Q: The target is a DUF2513 domain-containing protein from Pseudomonas, possibly just one domain of it: MKRNWNYIKALLEQVEQANRKGILQEHALNVALGHDIHDPAKKEQATHALQLIVKEAFVESTVDASGVETLISLTWRGHDLLDDMRANVARYEFKHFH

The starting binder is an antibody Fv with a heavy chain (HC) and a light chain (LC): VH: QVQLQESGPGLVKPSETLSLTCTVSGFSSSFHPYHWVRQAPGKGLEWLGVITPTGRTYYNTPFTSRLTISVDTSKNQFSLKLSSVTAADTAVYYCARLESKALEHWGQGTLVTVSS VL: EIVLTQSPDFQSVTPKEKVTITCRASQSVNNKLHWYQQKPDQSPKLLIKHVSESVSGIPSRFSGSGSGTDFTLTINSLEAEDAATYYCQQMYELPPTFGQGTKLEIK

Structure prediction before any mutation:
Amino acid sequence: MKRNWNYIKALLEQVEQANRKGILQEHALNVALGHDIHDPAKKEQATHALQLIVKEAFVESTVDASGVETLISLTWRGHDLLDDMRANVARYEFKHFH
Amino acid sequence: QVQLQESGPGLVKPSETLSLTCTVSGFSSSFHPYHWVRQAPGKGLEWLGVITPTGRTYYNTPFTSRLTISVDTSKNQFSLKLSSVTAADTAVYYCARLESKALEHWGQGTLVTVSS
Amino acid sequence: EIVLTQSPDFQSVTPKEKVTITCRASQSVNNKLHWYQQKPDQSPKLLIKHVSESVSGIPSRFSGSGSGTDFTLTINSLEAEDAATYYCQQMYELPPTFGQGTKLEIK
Repeated sequence: MKRNWNYIKALLEQVEQANRKGILQEHALNVALGHDIHDPAKKEQATHALQLIVKEAFVESTVDASGVETLISLTWRGHDLLDDMRANVARYEFKHFH
Repeated sequence: QVQLQESGPGLVKPSETLSLTCTVSGFSSSFHPYHWVRQAPGKGLEWLGVITPTGRTYYNTPFTSRLTISVDTSKNQFSLKLSSVTAADTAVYYCARLESKALEHWGQGTLVTVSS
Repeated sequence: EIVLTQSPDFQSVTPKEKVTITCRASQSVNNKLHWYQQKPDQSPKLLIKHVSESVSGIPSRFSGSGSGTDFTLTINSLEAEDAATYYCQQMYELPPTFGQGTKLEIK
């Protein structure tokens, strides 16, 4: 599955905007999907984007005893990626979400 | 609303692998942790493990070498495989979905008997 | 692993009476303590979450209280349909654990 740069950027922005307690991964996904939340293909792409940013350590995350994941903060690498995406829009294929 | 249904063979021979599927239907299921819990006849509830929305798994200590939980997101299905079963694994097996940090939705359960 | 000990194991009760069931944790579970009801041949059903939070569709006669290590489920004015086994569960640390259960029967 290809990287969806629009979902990656949206998820990183949600983490950047979060307070010191972070953001629940479910809430971040709901916000990133918006109107697409009922589209199974889009949900799979957004979940894949979340898996990538966690696996590649663009965000710090925790999991609780119930299996709920919280995205705590952007790592230094996460900030660098988001800054690069903002400075180099043409380099990344973005689809605007409304 | 959300419905969970376990399915799989009701009888498994000792030393073989118990394999179950939890099928999720109804209102959205894709961003919740899913748990597996079992109950031996006449006994209490025993937690087996959880799979998170990002695919991470955590297993109860006695089962770490025998238990695999997986997901097929295209089918909205969660699978449980328990290898090398004995009579002690005879139980009703439940899948359950976490919501608001508690197990709000449970399947009906399926009895698996381990017998020669 | 956090052990949850329920009391009593079994209780025979009369309708319209108040019933209390206790759950004691071997260490603090903060507010990560939930209660489930299981009727014969049925799946467990969530009654109370986070010690005392109500669950949609659950009769108001069910309530929870407690903190830290000592928790109580209360059924005000018991009804015949409340004959079931009740379990507490902690989700404070892995692995989540259940109490051994409390069976209520109607006299």

Where do they meet?

A: The site spans a helical surface of the target, including Leu29, Leu33, Lys43 and Gln51, and two strands joined by a turn at Ala65 and Ser66. HC loops cover the helices and strands, and both chains surround the turn. Numbering is sequential along each chain. All structures and binding changes here come from computational prediction, with nothing measured.

Q: The first candidate puts arginine in place of LC Leu94, which rests against target Ala65 from CDR-L3. Is that expected to enhance or reduce affinity?

A: It is expected to enhance it. Arginine keeps the Ala65 contact and hydrogen-bonds to the backbone of target Val63 and Asp64, although HC Thr52 loses its hold on target Glu69. Exposed backbone beside a turn probably suits a long hydrogen-bond donor. The mutation joins the parent sequence, the best design so far.

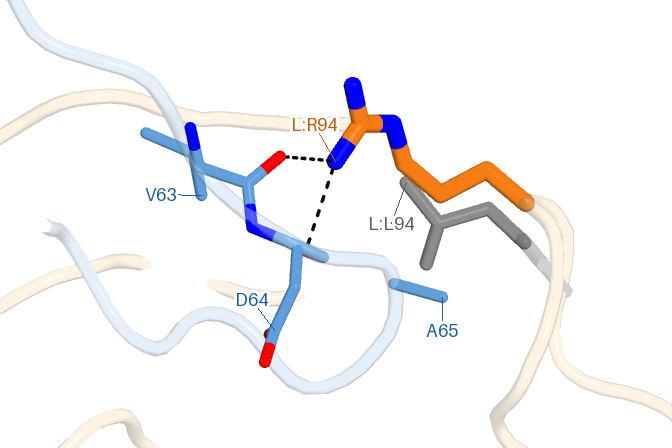
Arginine (orange) in place of LC Leu94 (gray), with target Val63, Asp64 and Ala65 in blue. In every panel, a dashed line is a polar contact in that particular model; the discussion ignores those that don't recur across predictions.

Q: HC Thr52, in CDR-H2, lies against target Gly67. With tryptophan in its place, would you call the binder stronger or weaker?

A: Far weaker, by prediction. The complex has no reliably modelled arrangement, so no new contacts can be described. A glycine lets the binder approach the target backbone closely, and there is probably no room for an indole ring. Threonine stays.

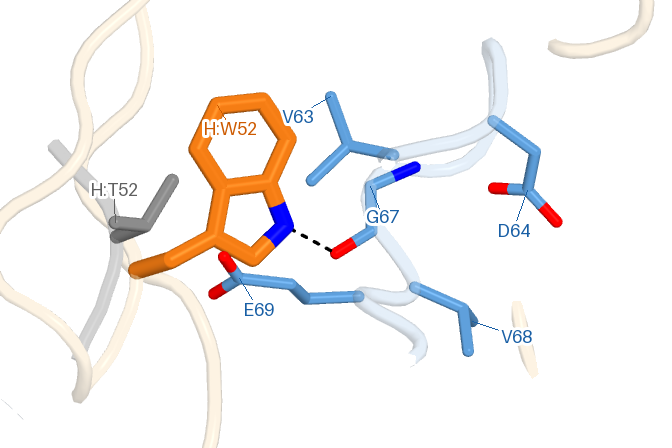
Tryptophan in place of HC Thr52, with target Val63, Asp64, Gly67, Val68 and Glu69.

Q: HC Phe31, in CDR-H1, touches target Leu29, Leu33, Ile37 and Lys43 and has a backbone hydrogen bond to Gln25. How do you rate tryptophan in its place?

A: Neutral, most likely. Tryptophan keeps that packing, touches target Glu26 and hydrogen-bonds to Thr47, but the Gln25 bond is gone. This largely hydrophobic patch seems to accept either ring, and the parent sequence keeps phenylalanine.

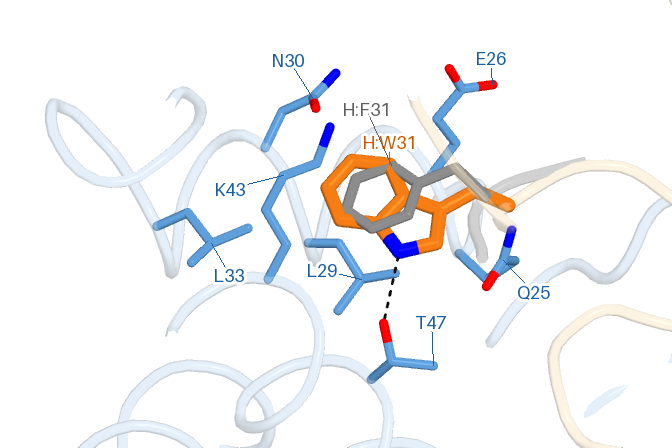
Tryptophan in place of HC Phe31, among target residues including Leu29, Leu33, Lys43 and Thr47.

Q: HC Ser28, in the same loop, only grazes target Lys43. Does a candidate with leucine in its place bind less or more avidly than the parent sequence?

A: About equally, the prediction says. Leucine finds no lasting contact with the target, presumably because it sits at the rim with nothing to bury itself against. Serine stays.

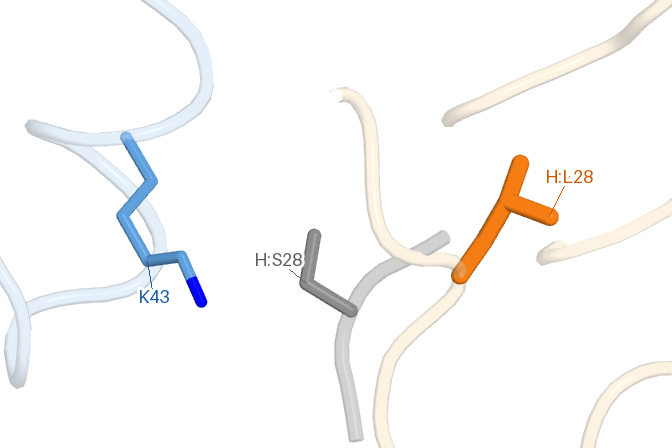
Leucine in place of HC Ser28, with target Lys43.

Q: HC Leu98, in CDR-H3, sits against target Ser66. What is the predicted effect of arginine in its place?

A: Neutral. Arginine still touches Ser66, adds a hydrogen bond to it and reaches target Val68. Meanwhile HC Lys101 loses its own Val68 contact and its salt bridge with target Asp64. The nearby positive side chains may compete, cancelling any gain, so leucine is retained.

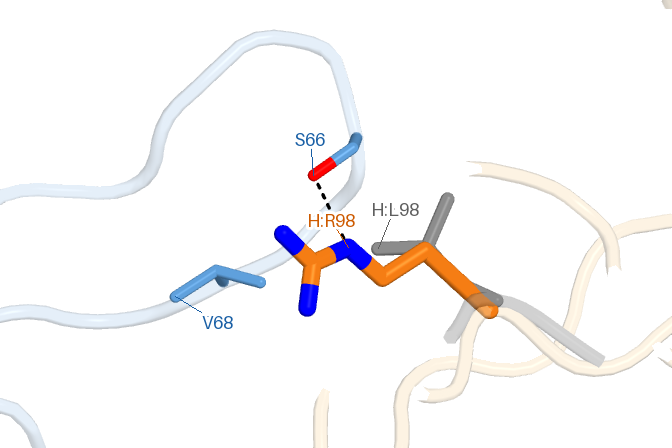
Arginine in place of HC Leu98, with target Ser66 and Val68.

Q: HC Gly55, in CDR-H2, hardly reaches target Gln51. What happens to binding with leucine in its place?

A: It is predicted to go up. Leucine settles against Gln51, and neighbouring HC Thr54 gains a contact with target Val54. The side chain probably fills space beside the helix that glycine leaves empty; even a polar glutamine offers methylene groups to lean on. This mutation is carried forward.

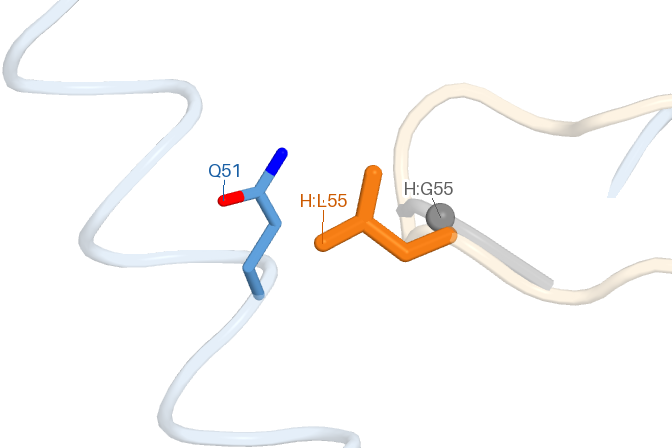
Leucine in place of HC Gly55, with target Gln51.

Q: Is isoleucine in place of HC Leu98, the residue against target Ser66, expected to enhance or reduce affinity?

A: It is expected to do neither. Isoleucine keeps the contact, as seems reasonable for a nonpolar side chain of equal size. HC Pro33 gains contacts with target Ser66 and Val68, and HC Thr73 a hydrogen bond to target Glu44, but these bring no evident benefit. Leucine stays.

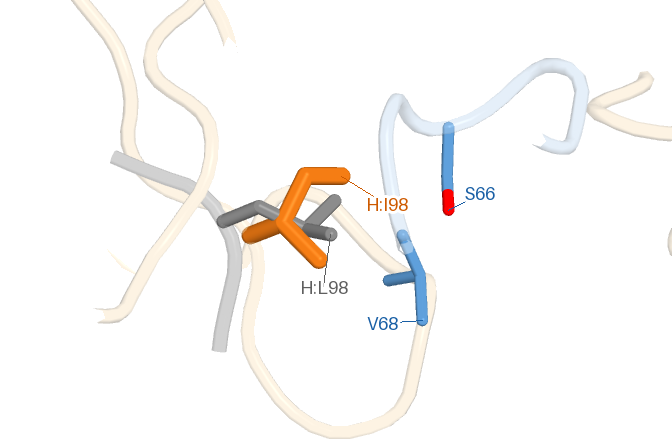
Isoleucine in place of HC Leu98, with target Ser66 and Val68.

Q: HC His35, in CDR-H1, touches target Ser66 and hydrogen-bonds to its backbone. Would valine in its place make a stronger or weaker binder?

A: Weaker, as modelled. Valine is shorter, cannot hydrogen-bond through its side chain and makes no consistent target contact. The turn probably loses one of its anchors, so histidine is kept.

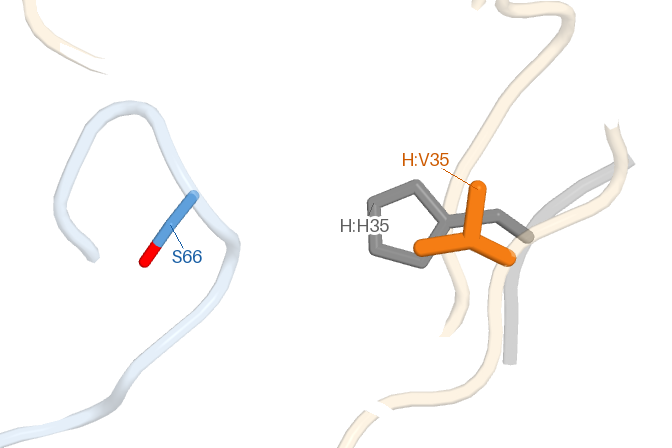
Valine in place of HC His35, with target Ser66.

Q: How do you rate tyrosine in place of HC Ser28, which just brushes target Lys43?

A: Most likely neutral for predicted binding. Tyrosine also only brushes Lys43, although adjacent HC Phe27 now leans on that lysine. Even a large ring seems to find little to hold at this edge, and the mutation is not adopted.

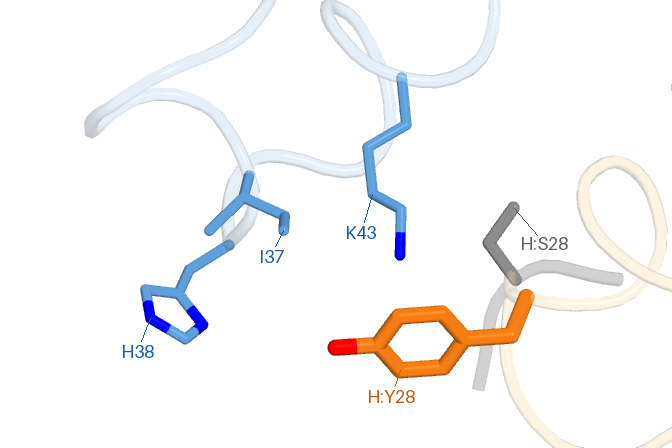
Tyrosine in place of HC Ser28, with target Ile37, His38 and Lys43.

Q: LC Met91, in CDR-L3, also lies against target Ser66. With glutamine in its place, does the candidate bind less or more avidly?

A: About as avidly, by prediction. Glutamine has a similar length and keeps the Ser66 contact without gaining a hydrogen bond to the target. Reach may matter more than polarity here. Methionine remains.

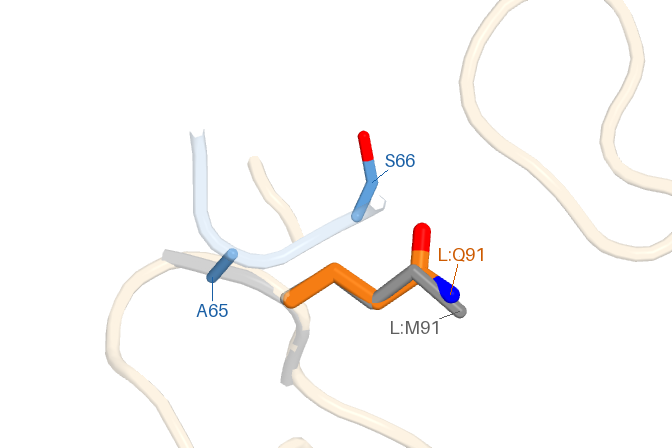
Glutamine in place of LC Met91, with target Ala65 and Ser66.

Q: HC Leu55 now rests on target Gln51. What is the computed effect on binding of tyrosine in its place?

A: Negative. Tyrosine touches target Thr47 as well as Gln51, and contacts appear elsewhere with target His38, Glu44 and Val68. However, HC Pro53 loses its backbone hydrogen bond to Gln51, and HC Thr54 loses target Val54. The bulky ring probably nudges CDR-H2 out of a fit that leucine allows, so the parent sequence keeps leucine.

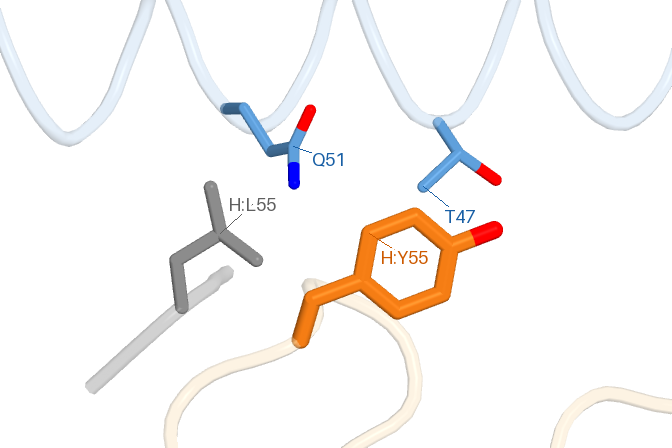
Tyrosine in place of HC Leu55, with target Thr47 and Gln51.

Q: LC Tyr92, in CDR-L3, makes only glancing contact with target Ala65. What happens to binding with arginine in its place?

A: It is expected to stay put. Arginine's contact with Ala65 is just as marginal, and its charge apparently finds no partner. The parent sequence is unchanged.

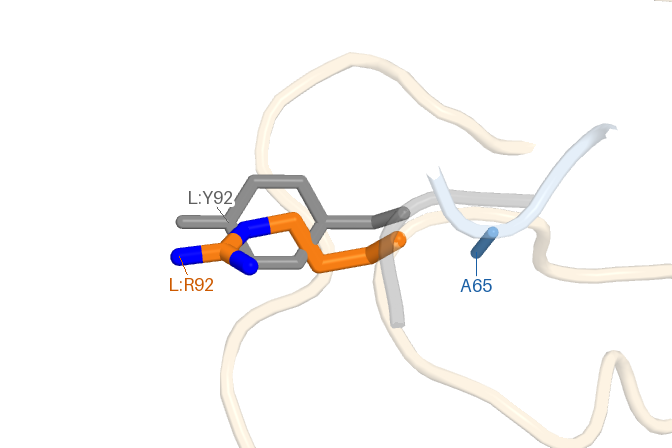
Arginine in place of LC Tyr92, with target Ala65.

Q: And glutamine in place of LC Tyr92, at that same fringe of target Ala65: enhancing or reducing?

A: Expected to be neither. Glutamine also just skims Ala65. Aromatic, charged and neutral polar side chains fare alike, which suggests this side chain contributes little to the interface. Tyrosine stays.

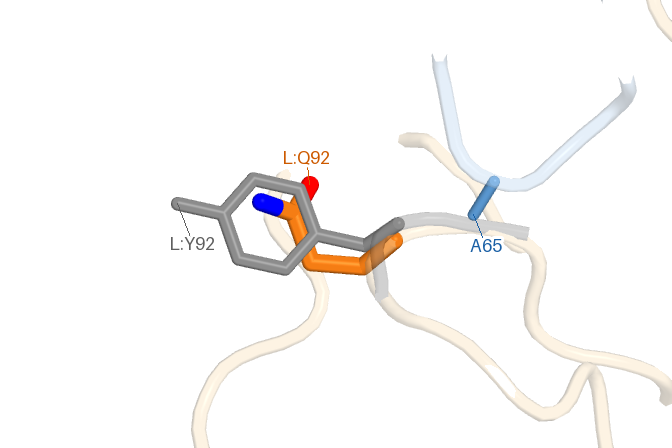
Glutamine in place of LC Tyr92, with target Ala65.

Q: HC Arg56, in CDR-H2, hydrogen-bonds to target Ser61 and forms a salt bridge with target Glu69. Would lysine in its place give a stronger or weaker binder?

A: Stronger, the prediction says. Lysine makes the same hydrogen bond and salt bridge, so the contacts do not explain the gain. Its compact charged tip may fit against the two strands more easily than arginine's broad one, but that is conjecture. Lysine enters the parent sequence.

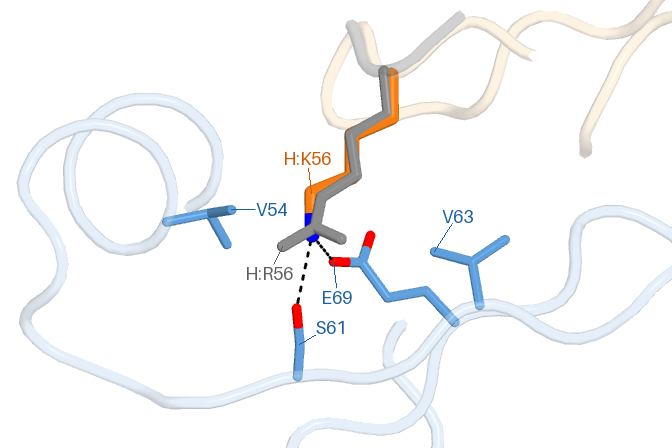
Lysine in place of HC Arg56, with target Val54, Ser61, Val63 and Glu69.

Q: In this updated parent sequence, HC Ser28 still scarcely meets target Lys43. How do you rate leucine in its place now?

A: Neutral again, according to the prediction. Leucine only grazes Lys43, so the changes in CDR-H2 do not seem to give this rim position a larger role. Serine is kept.

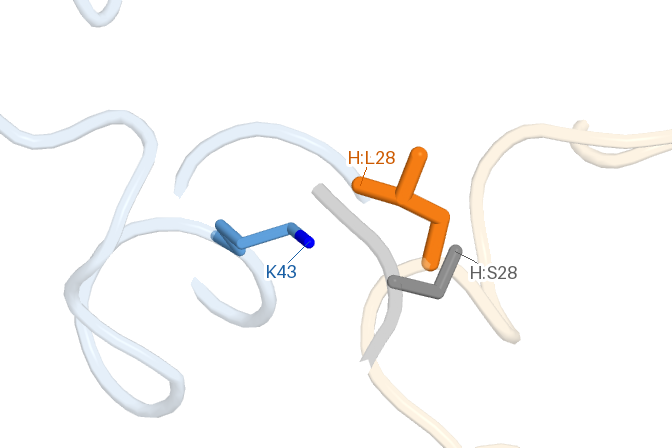
Leucine in place of HC Ser28, with target Lys43.

Q: Does valine in place of HC Leu98, which contacts target Ser66, make the candidate bind less or more avidly?

A: About equally, as computed. Valine still reaches Ser66, and HC Pro33 picks up target Val68. Modest packing against the turn appears sufficient, and a smaller side chain can supply it. Leucine stays.

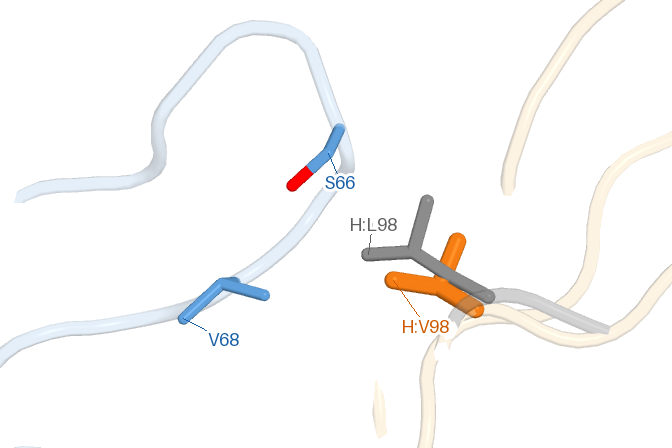
Valine in place of HC Leu98, with target Ser66 and Val68.

Q: Which design comes out best overall?

A: The one with arginine in place of LC Leu94, leucine in place of HC Gly55 and lysine in place of HC Arg56. Its interface is confidently modelled, and it is predicted to bind far better than the start. Its sequence is: VH: QVQLQESGPGLVKPSETLSLTCTVSGFSSSFHPYHWVRQAPGKGLEWLGVITPTLKTYYNTPFTSRLTISVDTSKNQFSLKLSSVTAADTAVYYCARLESKALEHWGQGTLVTVSS VL: EIVLTQSPDFQSVTPKEKVTITCRASQSVNNKLHWYQQKPDQSPKLLIKHVSESVSGIPSRFSGSGSGTDFTLTINSLEAEDAATYYCQQMYERPPTFGQGTKLEIK

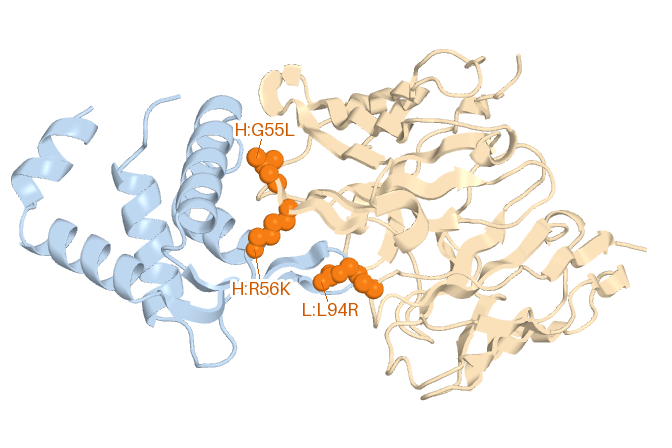
The whole final complex, with the target pale blue, the binder pale orange and the side chains that differ from the start as orange spheres.

Q: So what does this target want from a binder?

A: The predictions favor a close grip on the target's turn and its flanking strands. That means side chains that hydrogen-bond to exposed backbone, as HC His35 and LC Arg94 do, and a small residue such as HC Thr52 against target Gly67. Positive charges meet the acidic residues: HC Lys101 pairs with target Asp64, and HC Lys56, preferred over arginine, pairs with target Glu69.

On the helices, they favor an aromatic ring at HC position 31 over the hydrophobic patch and a medium aliphatic side chain at HC position 55 against target Gln51. HC positions 28 and 98 and LC positions 91 and 92 tolerate the mutations tried but gain nothing from them. The changes to avoid are bulky rings at HC positions 52 and 55, and giving up the hydrogen bond from HC His35 to the turn.